Engineer: A methionine sticks out from a loop on our target, a SnoaL-like polyketide cyclase from Halobacteria, and a 63-residue minibinder sits around it.

The target sequence is: MNIEDNKALARRMQADVWNEGNVDAIDDLLAEDFVQHSPWEPSELRGRDEFKRQIRDFHAAFPDLHGTVDDIVAEGDTVANRFTMHATHRGEFMGVEPTGNEIELVGTIFARVEDGRIAERWVVDHVLGFLEQLGTVSER

The starting design is: MRLSEEEREYYKELAEEVVKNPSKYSKSAVKFAKEFLEDYEKGIEPSILQYLVLELLVKQAKQ

Predicted starting complex, target first:
């Protein structure tokens, strides 16, 4: 698998899955035994169906979610990208009622590719800043 | 990240506060806290984000 193909997988994850909410694309993008490590779930997220649920939950709360691939690099079977996501909090999320707040989430993702699909993802993003945007209307 | 037994008990108590006082919290907050407690009793380690959300929910109710 060449590095441009690996970068294309990461770009499609952002464009087709996260931005458009197209969960059907996940079957082409993720390995059947996919694993994700992130601060958003209590343990490892495993399999395509659990990831589809995550996408649907995020879009239910943030229907205008849109992110960009700000930087992307690849070497061997690893691709990594830096992202910025913008959204408006319009639905219930993790027990928090909709606030109408606009949010920005910045983070990085490392992904391991196997057989033309993403087999494993490591996500680090600014979840504390995210919660502050949901929980604070303005503390002055 | 691994929490001490004392820290885990603290967060369990936050979730119990929400469940025991449904008139102080939104229906969504109560549902979240119930699901937290169910997973907790099954031995599922909560995410750091879930811990932080519990603190936020209780703090907001105190205003």
């Amino acid at each position: 698998m060449n590095i441009e193909d690996n970068k294309a997988l990461a770009r499609r994850m952002q464009a087709d899955v996260w931005n458009e909410g197209n969960v059907d694309a996940i079957d082409d993008l993720l390995a059947e035994d996919f694993v994700q490590h992130s601060p958003w779930e209590p343990s490892e997220l495993r399999g395509r169906d659990e990831f589809k649920r995550q996408i649907r939950d995020f879009h239910a709360a943030f229907p205008d979610l849109h992110g960009t691939v700000d930087d992307i690099v690849a070497e061997g079977d690893t691709v990594a990208n830096r992202f910025t996501m913008h959204a408006t909090h319009r639905g219930e999320f993790m027990g928090v009622e909709p606030t109408g707040n606009e949010i920005e989430l910045v983070g990085t993702i490392f992904a391991r590719v196997e057989d033309g699909r993403i087999a494993e993802r490591w996500v680090v993003d600014h979840v504390l800043g995210f919660l502050e945007q949901l929980g604070t209307v303005s503390e002055r | 990240m691994r929490l001490s037994e004392e820290e885990r008990e603290y967060y369990k108590e936050l979730a119990e506060e929400v469940v025991k006082n449904p008139s102080k919290y939104s229906k969504s907050a109560v549902k979240f806290a119930k699901e937290f407690l169910e997973d907790y009793e099954k031995g599922i380690e909560p995410s750091i984000l879930q811990y932080l959300v519990l603190e936020l929910l209780v703090k907001q109710a105190k205003q």

How do they meet?

Analyst: All structures and binding outcomes here are computed, and none is measured. That methionine, target Met94, touches binder Phe32 in helix 2 and Leu49 and Val53 in helix 3. Helix 3 also reaches target Trp40 and Leu131, while binder Ser28 hydrogen bonds to target Glu97.

Engineer: What about K12R, E17D and Q50K? The first two positions, in helix 1, make no lasting contact, and Gln50 in helix 3 grazes target Pro42 and Met94.

Analyst: The candidate ranks lower than the start. It has no reliable placement on the target, and no single mutation can be blamed.

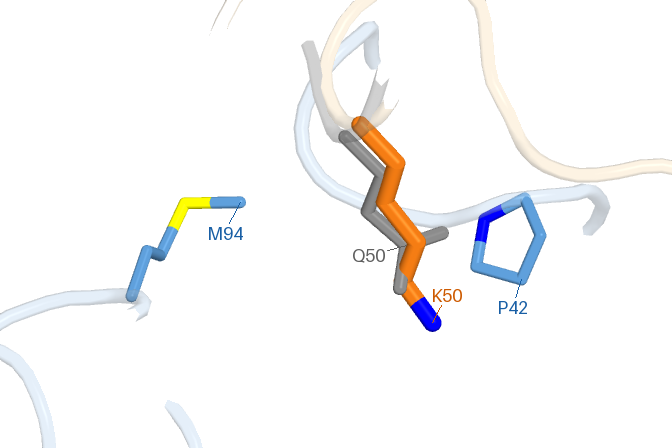
Q50K near target Pro42 and Met94, with the old side chain gray, the new one orange and target residues blue. Only one of the repeated predictions is pictured each time, with dashes for its possible hydrogen bonds; some don't hold up in repeat predictions, and the text doesn't count them.

Engineer: And F32Y, E45Y and Q50F? Phe32 rests against target Met94 and Gly95, while loop residue Glu45 and Gln50 both brush target Pro42.

Analyst: Predicted affinity is lower, and the binding geometry is uncertain. Added bulk may crowd the target loops, though the mutations cannot be separated.

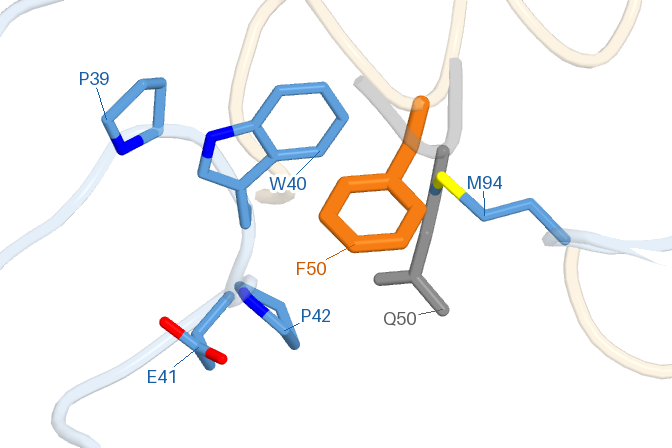
Q50F beside target Trp40, Pro42 and Met94.

Engineer: How do A29Y, I44V and S47M fare? Ala29 in helix 2 skims target Gly95. In the loop before helix 3, Ile44 grazes target Pro42 and Ser47 contacts target Glu41.

Analyst: They come out behind in the prediction, with no dependable pose. Tyrosine or methionine might be too large where a small residue sits.

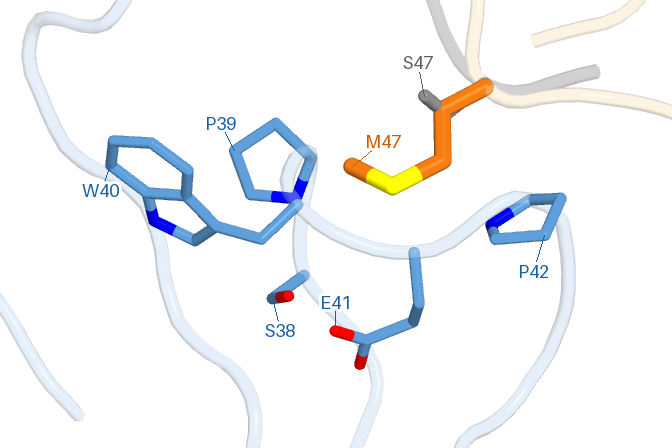
S47M overlaid on the earlier pose, beside target Ser38 through Pro42.

Engineer: Does V53I alone matter? The valine lies against target Met94 and Leu131.

Analyst: Predicted affinity is about the same, so valine stays. Isoleucine keeps Met94 and trades Leu131 for target Val96, apparently an even exchange.

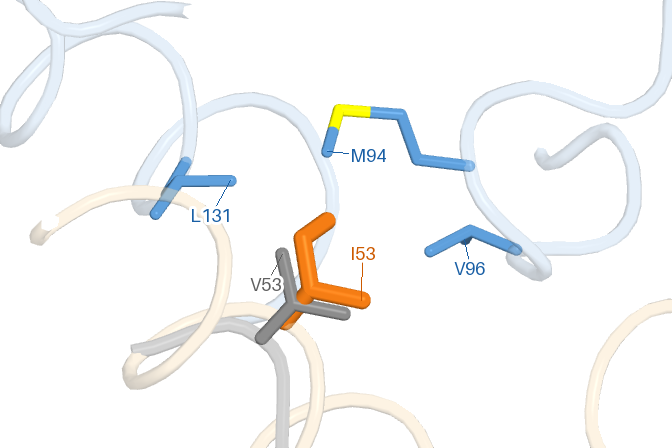
V53I among target Met94, Val96 and Leu131.

Engineer: What of F32L, E45G and S47A, at positions touching target Met94, Pro42 and Glu41 respectively?

Analyst: This is a poorer predicted binder, and it cannot be placed with confidence. Losing the ring, loosening the loop or removing the hydroxyl could each contribute.

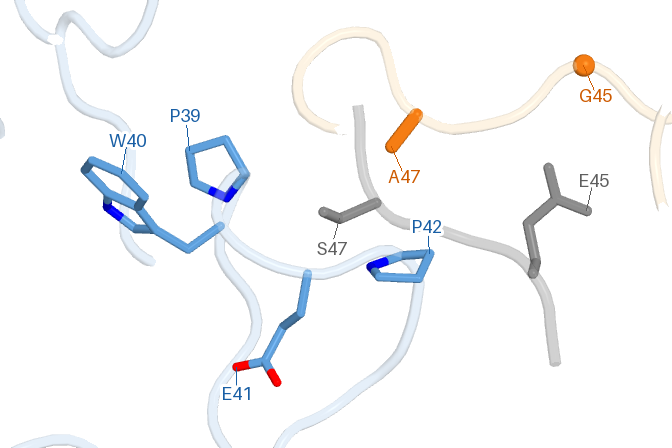
S47A and E45G beside target Pro39 through Pro42.

Engineer: Suppose Q50L comes alone, replacing the glutamine that skims target Pro42 and Met94.

Analyst: It is predicted to weaken binding, and no clear pose emerges. Those neighbors are nonpolar, so the light starting contacts do not explain the result.

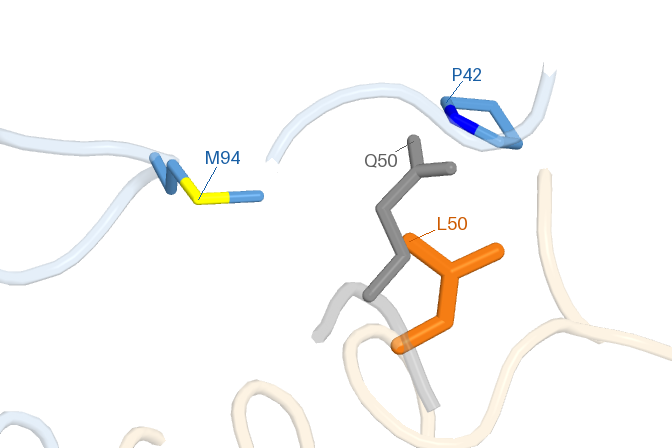
Q50L near target Pro42 and Met94.

Engineer: Take S47V, L49E and L57E. Ser47 meets target Glu41, Leu49 nestles against target Trp40, Met94 and Leu131, and Leu57 in helix 3 brushes target Gly95 and Val96.

Analyst: That candidate ranks lower and lacks a trustworthy pose. Burying a charge among nonpolar groups is costly, which makes L49E a plausible but unproven cause.

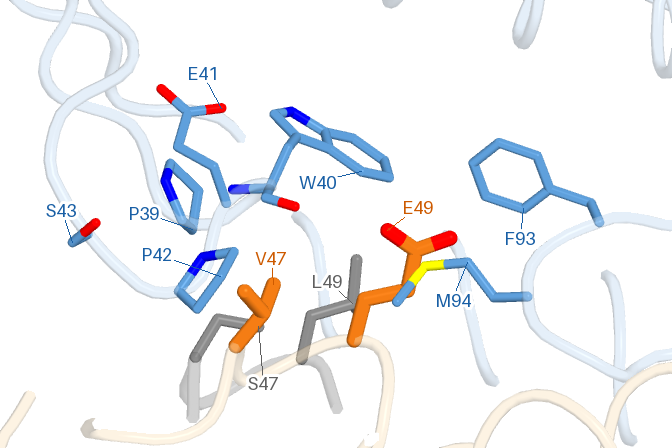
L49E and S47V overlaid on the earlier pose, near target Trp40, Glu41 and Met94.

Engineer: What does S28Y do? This helix 2 serine touches target Glu92 and Gly95 and hydrogen bonds to Glu97.

Analyst: Predicted affinity is lower, with the placement unresolved. A bulky ring probably cannot reproduce serine's close fit. The start remains the best design so far.

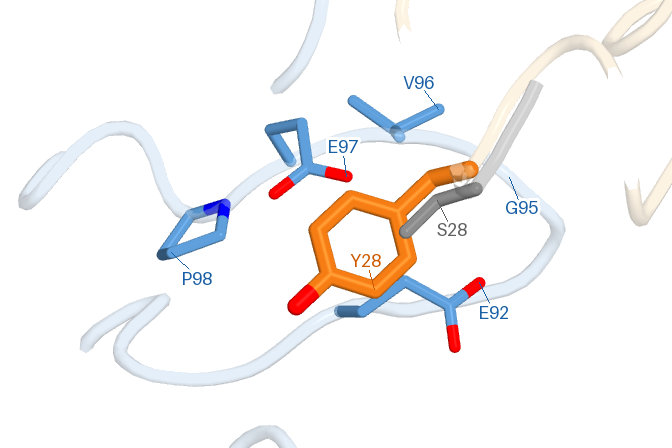
S28Y overlaid on the earlier pose, near target Glu92, Gly95 and Glu97.

Engineer: And L49A, shortening the leucine that contacts target Trp40, Met94 and Leu131?

Analyst: It comes out far ahead in the prediction and becomes the best design so far. Ala49 gives up Leu131, keeps Trp40 and Met94, and forms a backbone-to-backbone hydrogen bond with target Pro39. Binder Ser47 now touches Trp40 and bonds to its backbone, and binder Ile48 meets Pro39. The smaller side chain likely lets the chains approach closely enough to make these bonds.

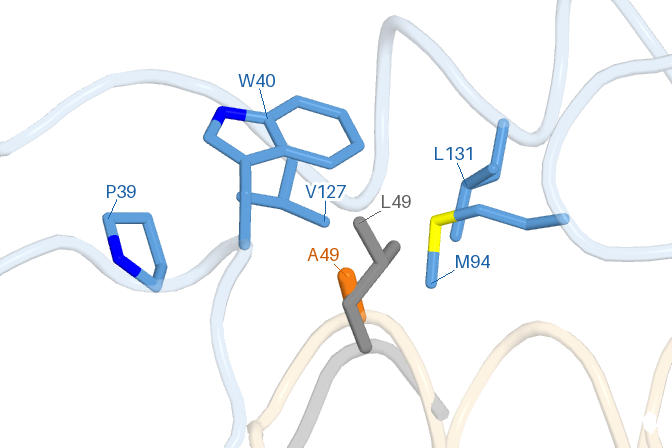
L49A among target Pro39, Trp40, Met94, Val127 and Leu131.

Engineer: With Ala49 in place, what about K59R? This helix 3 lysine has no persistent target contact.

Analyst: The ranking is essentially unchanged, so it is not kept. Arginine forms a salt bridge with target Glu132, but competition from water may leave that pairing worth little.

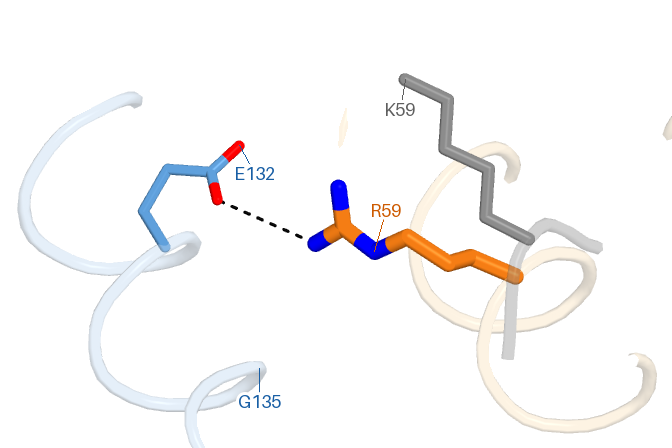
K59R near target Glu132 and Gly135.

Engineer: How about P46S, at a loop proline that only grazes target Pro42?

Analyst: It is a poorer predicted binder. Serine still grazes Pro42, but despite some new packing elsewhere, binder Ser47 loses its bond to target Trp40 and binder Ile44 no longer rests on Pro42. Proline's rigidity may hold its neighbors in position.

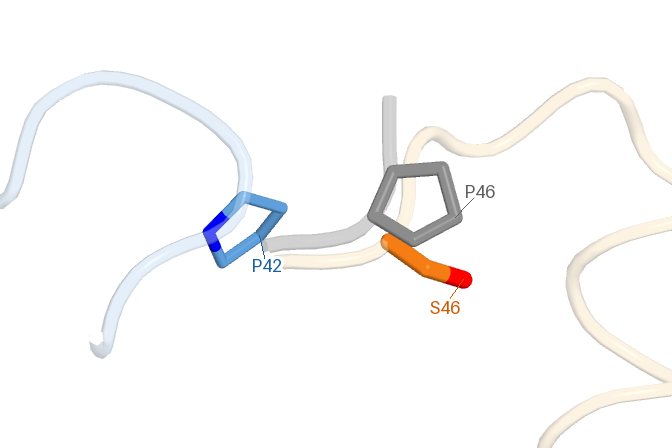
P46S beside target Pro42.

Engineer: Consider S26Y, Q50E and K59R together. Loop residue Ser26 touches target Glu97, Gln50 now lies against target Pro42 and Met94, and Lys59 has no steady partner.

Analyst: Together they are predicted to strengthen binding, and all three carry forward. Tyr26 and Glu50 keep the same partners, and Arg59 makes no lasting contact here. Binder Ser28 gains a hydrogen bond to the backbone of target Gly95, and binder Leu56 gains target Leu131 and Leu134, while binder Phe32, Ile44 and Ile48 lose some packing. The binder may settle differently, but no one mutation can take the credit.

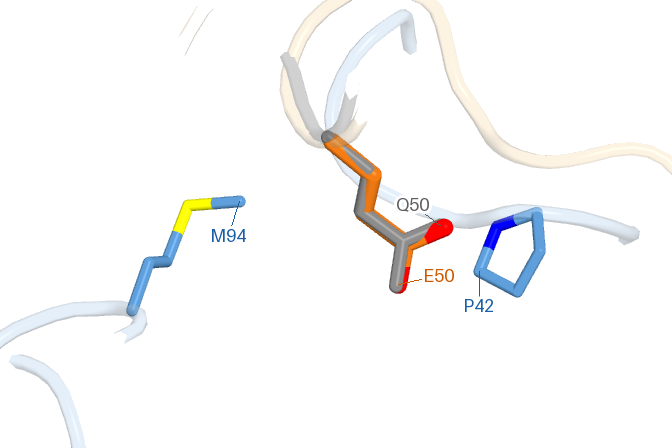
Q50E beside target Pro42 and Met94.

Engineer: What happens with A49F? The alanine touches target Trp40 and Met94, and its backbone bonds to Pro39.

Analyst: The candidate ranks far lower, with no credible pose. As with leucine, the extra bulk probably holds the backbones apart.

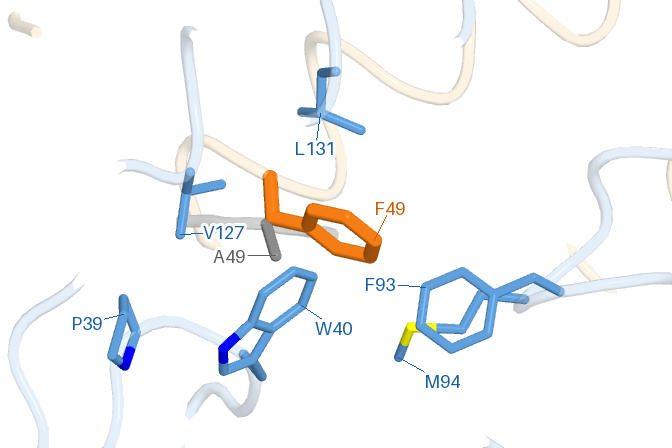
A49F among target Pro39, Trp40, Phe93 and Met94.

Engineer: And S28A? The serine touches target Glu92 and now bonds to both Gly95 and Glu97.

Analyst: Predicted affinity is far lower, and the placement is uncertain. Alanine lacks only the hydroxyl, which suggests those hydrogen bonds anchor this side of the interface.

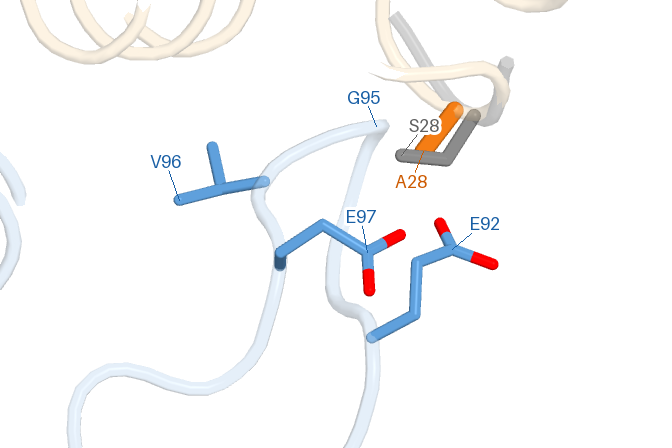
S28A overlaid on the earlier pose, near target Glu92, Gly95, Val96 and Glu97.

Engineer: What about S47V alone? The serine contacts target Trp40 and Glu41 and bonds to the backbone at Pro39 and Trp40.

Analyst: It comes out behind in the prediction. Valine lies along target Pro39 through Pro42 without those bonds. Binder Ala49 also loses its Pro39 bond and Met94 contact, and binder Leu56 loses target Leu134. Broader packing seemingly cannot replace the hydrogen bonds.

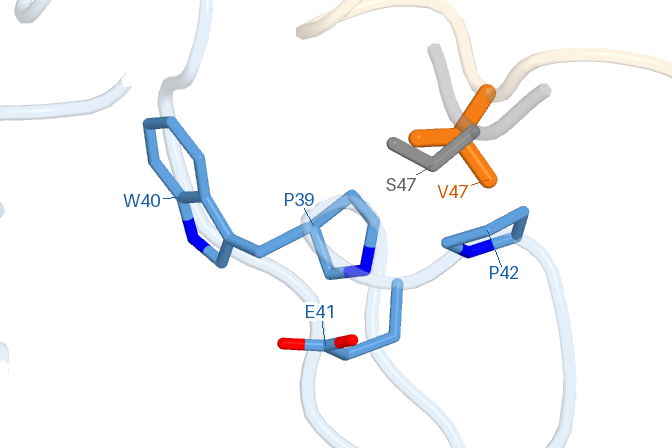
S47V beside target Pro39 through Pro42.

Engineer: And Q60R? This helix 3 glutamine now rests against target Val96 and Glu97, bonding to the latter's backbone.

Analyst: It is predicted to weaken binding. Arginine only brushes that loop and target Leu134, while the distant binder Ser47 loses its bonds to the target backbone. The longer side chain may shift the whole binder.

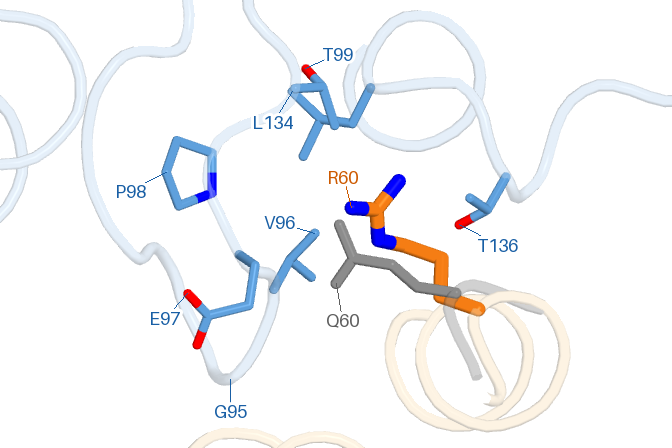
Q60R near target Val96, Glu97, Pro98, Thr99 and Leu134.

Engineer: Which design is best overall?

Analyst: The one with S26Y, L49A, Q50E and K59R, a far better predicted binder than the start, with a confidently modelled interface.

Its sequence is: MRLSEEEREYYKELAEEVVKNPSKYYKSAVKFAKEFLEDYEKGIEPSIAEYLVLELLVRQAKQ

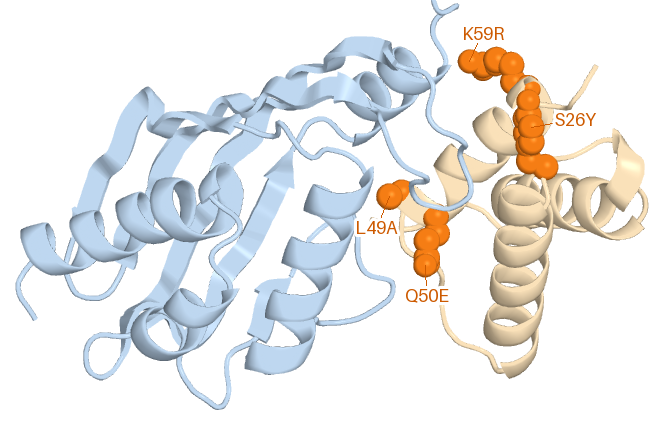
The final complex, with the target pale blue, the binder pale orange and side chains that differ from the start as orange spheres.

Engineer: So what does this target want from a binder?

Analyst: The predictions favor small residues that hydrogen bond closely to two target loops. Binder Ser47 and Ala49 engage the backbone around target Pro39 and Trp40, probably braced by binder Pro46. Binder Ser28 and Gln60 hold the loop carrying target Gly95 and Glu97.

Nonpolar side chains complete the modelled fit: binder Phe32 and valine or isoleucine at 53 meet target Met94, and binder Leu52, Leu56 and Leu57 cover target Val96, Leu128, Leu131 and Leu134. Binder Tyr26, Glu50 and Arg59 are supported only as a set.

In the binder, the predictions disfavor bulk at 49, replacing serine at 28 or 47, serine at 46, leucine at 50 and arginine at 60.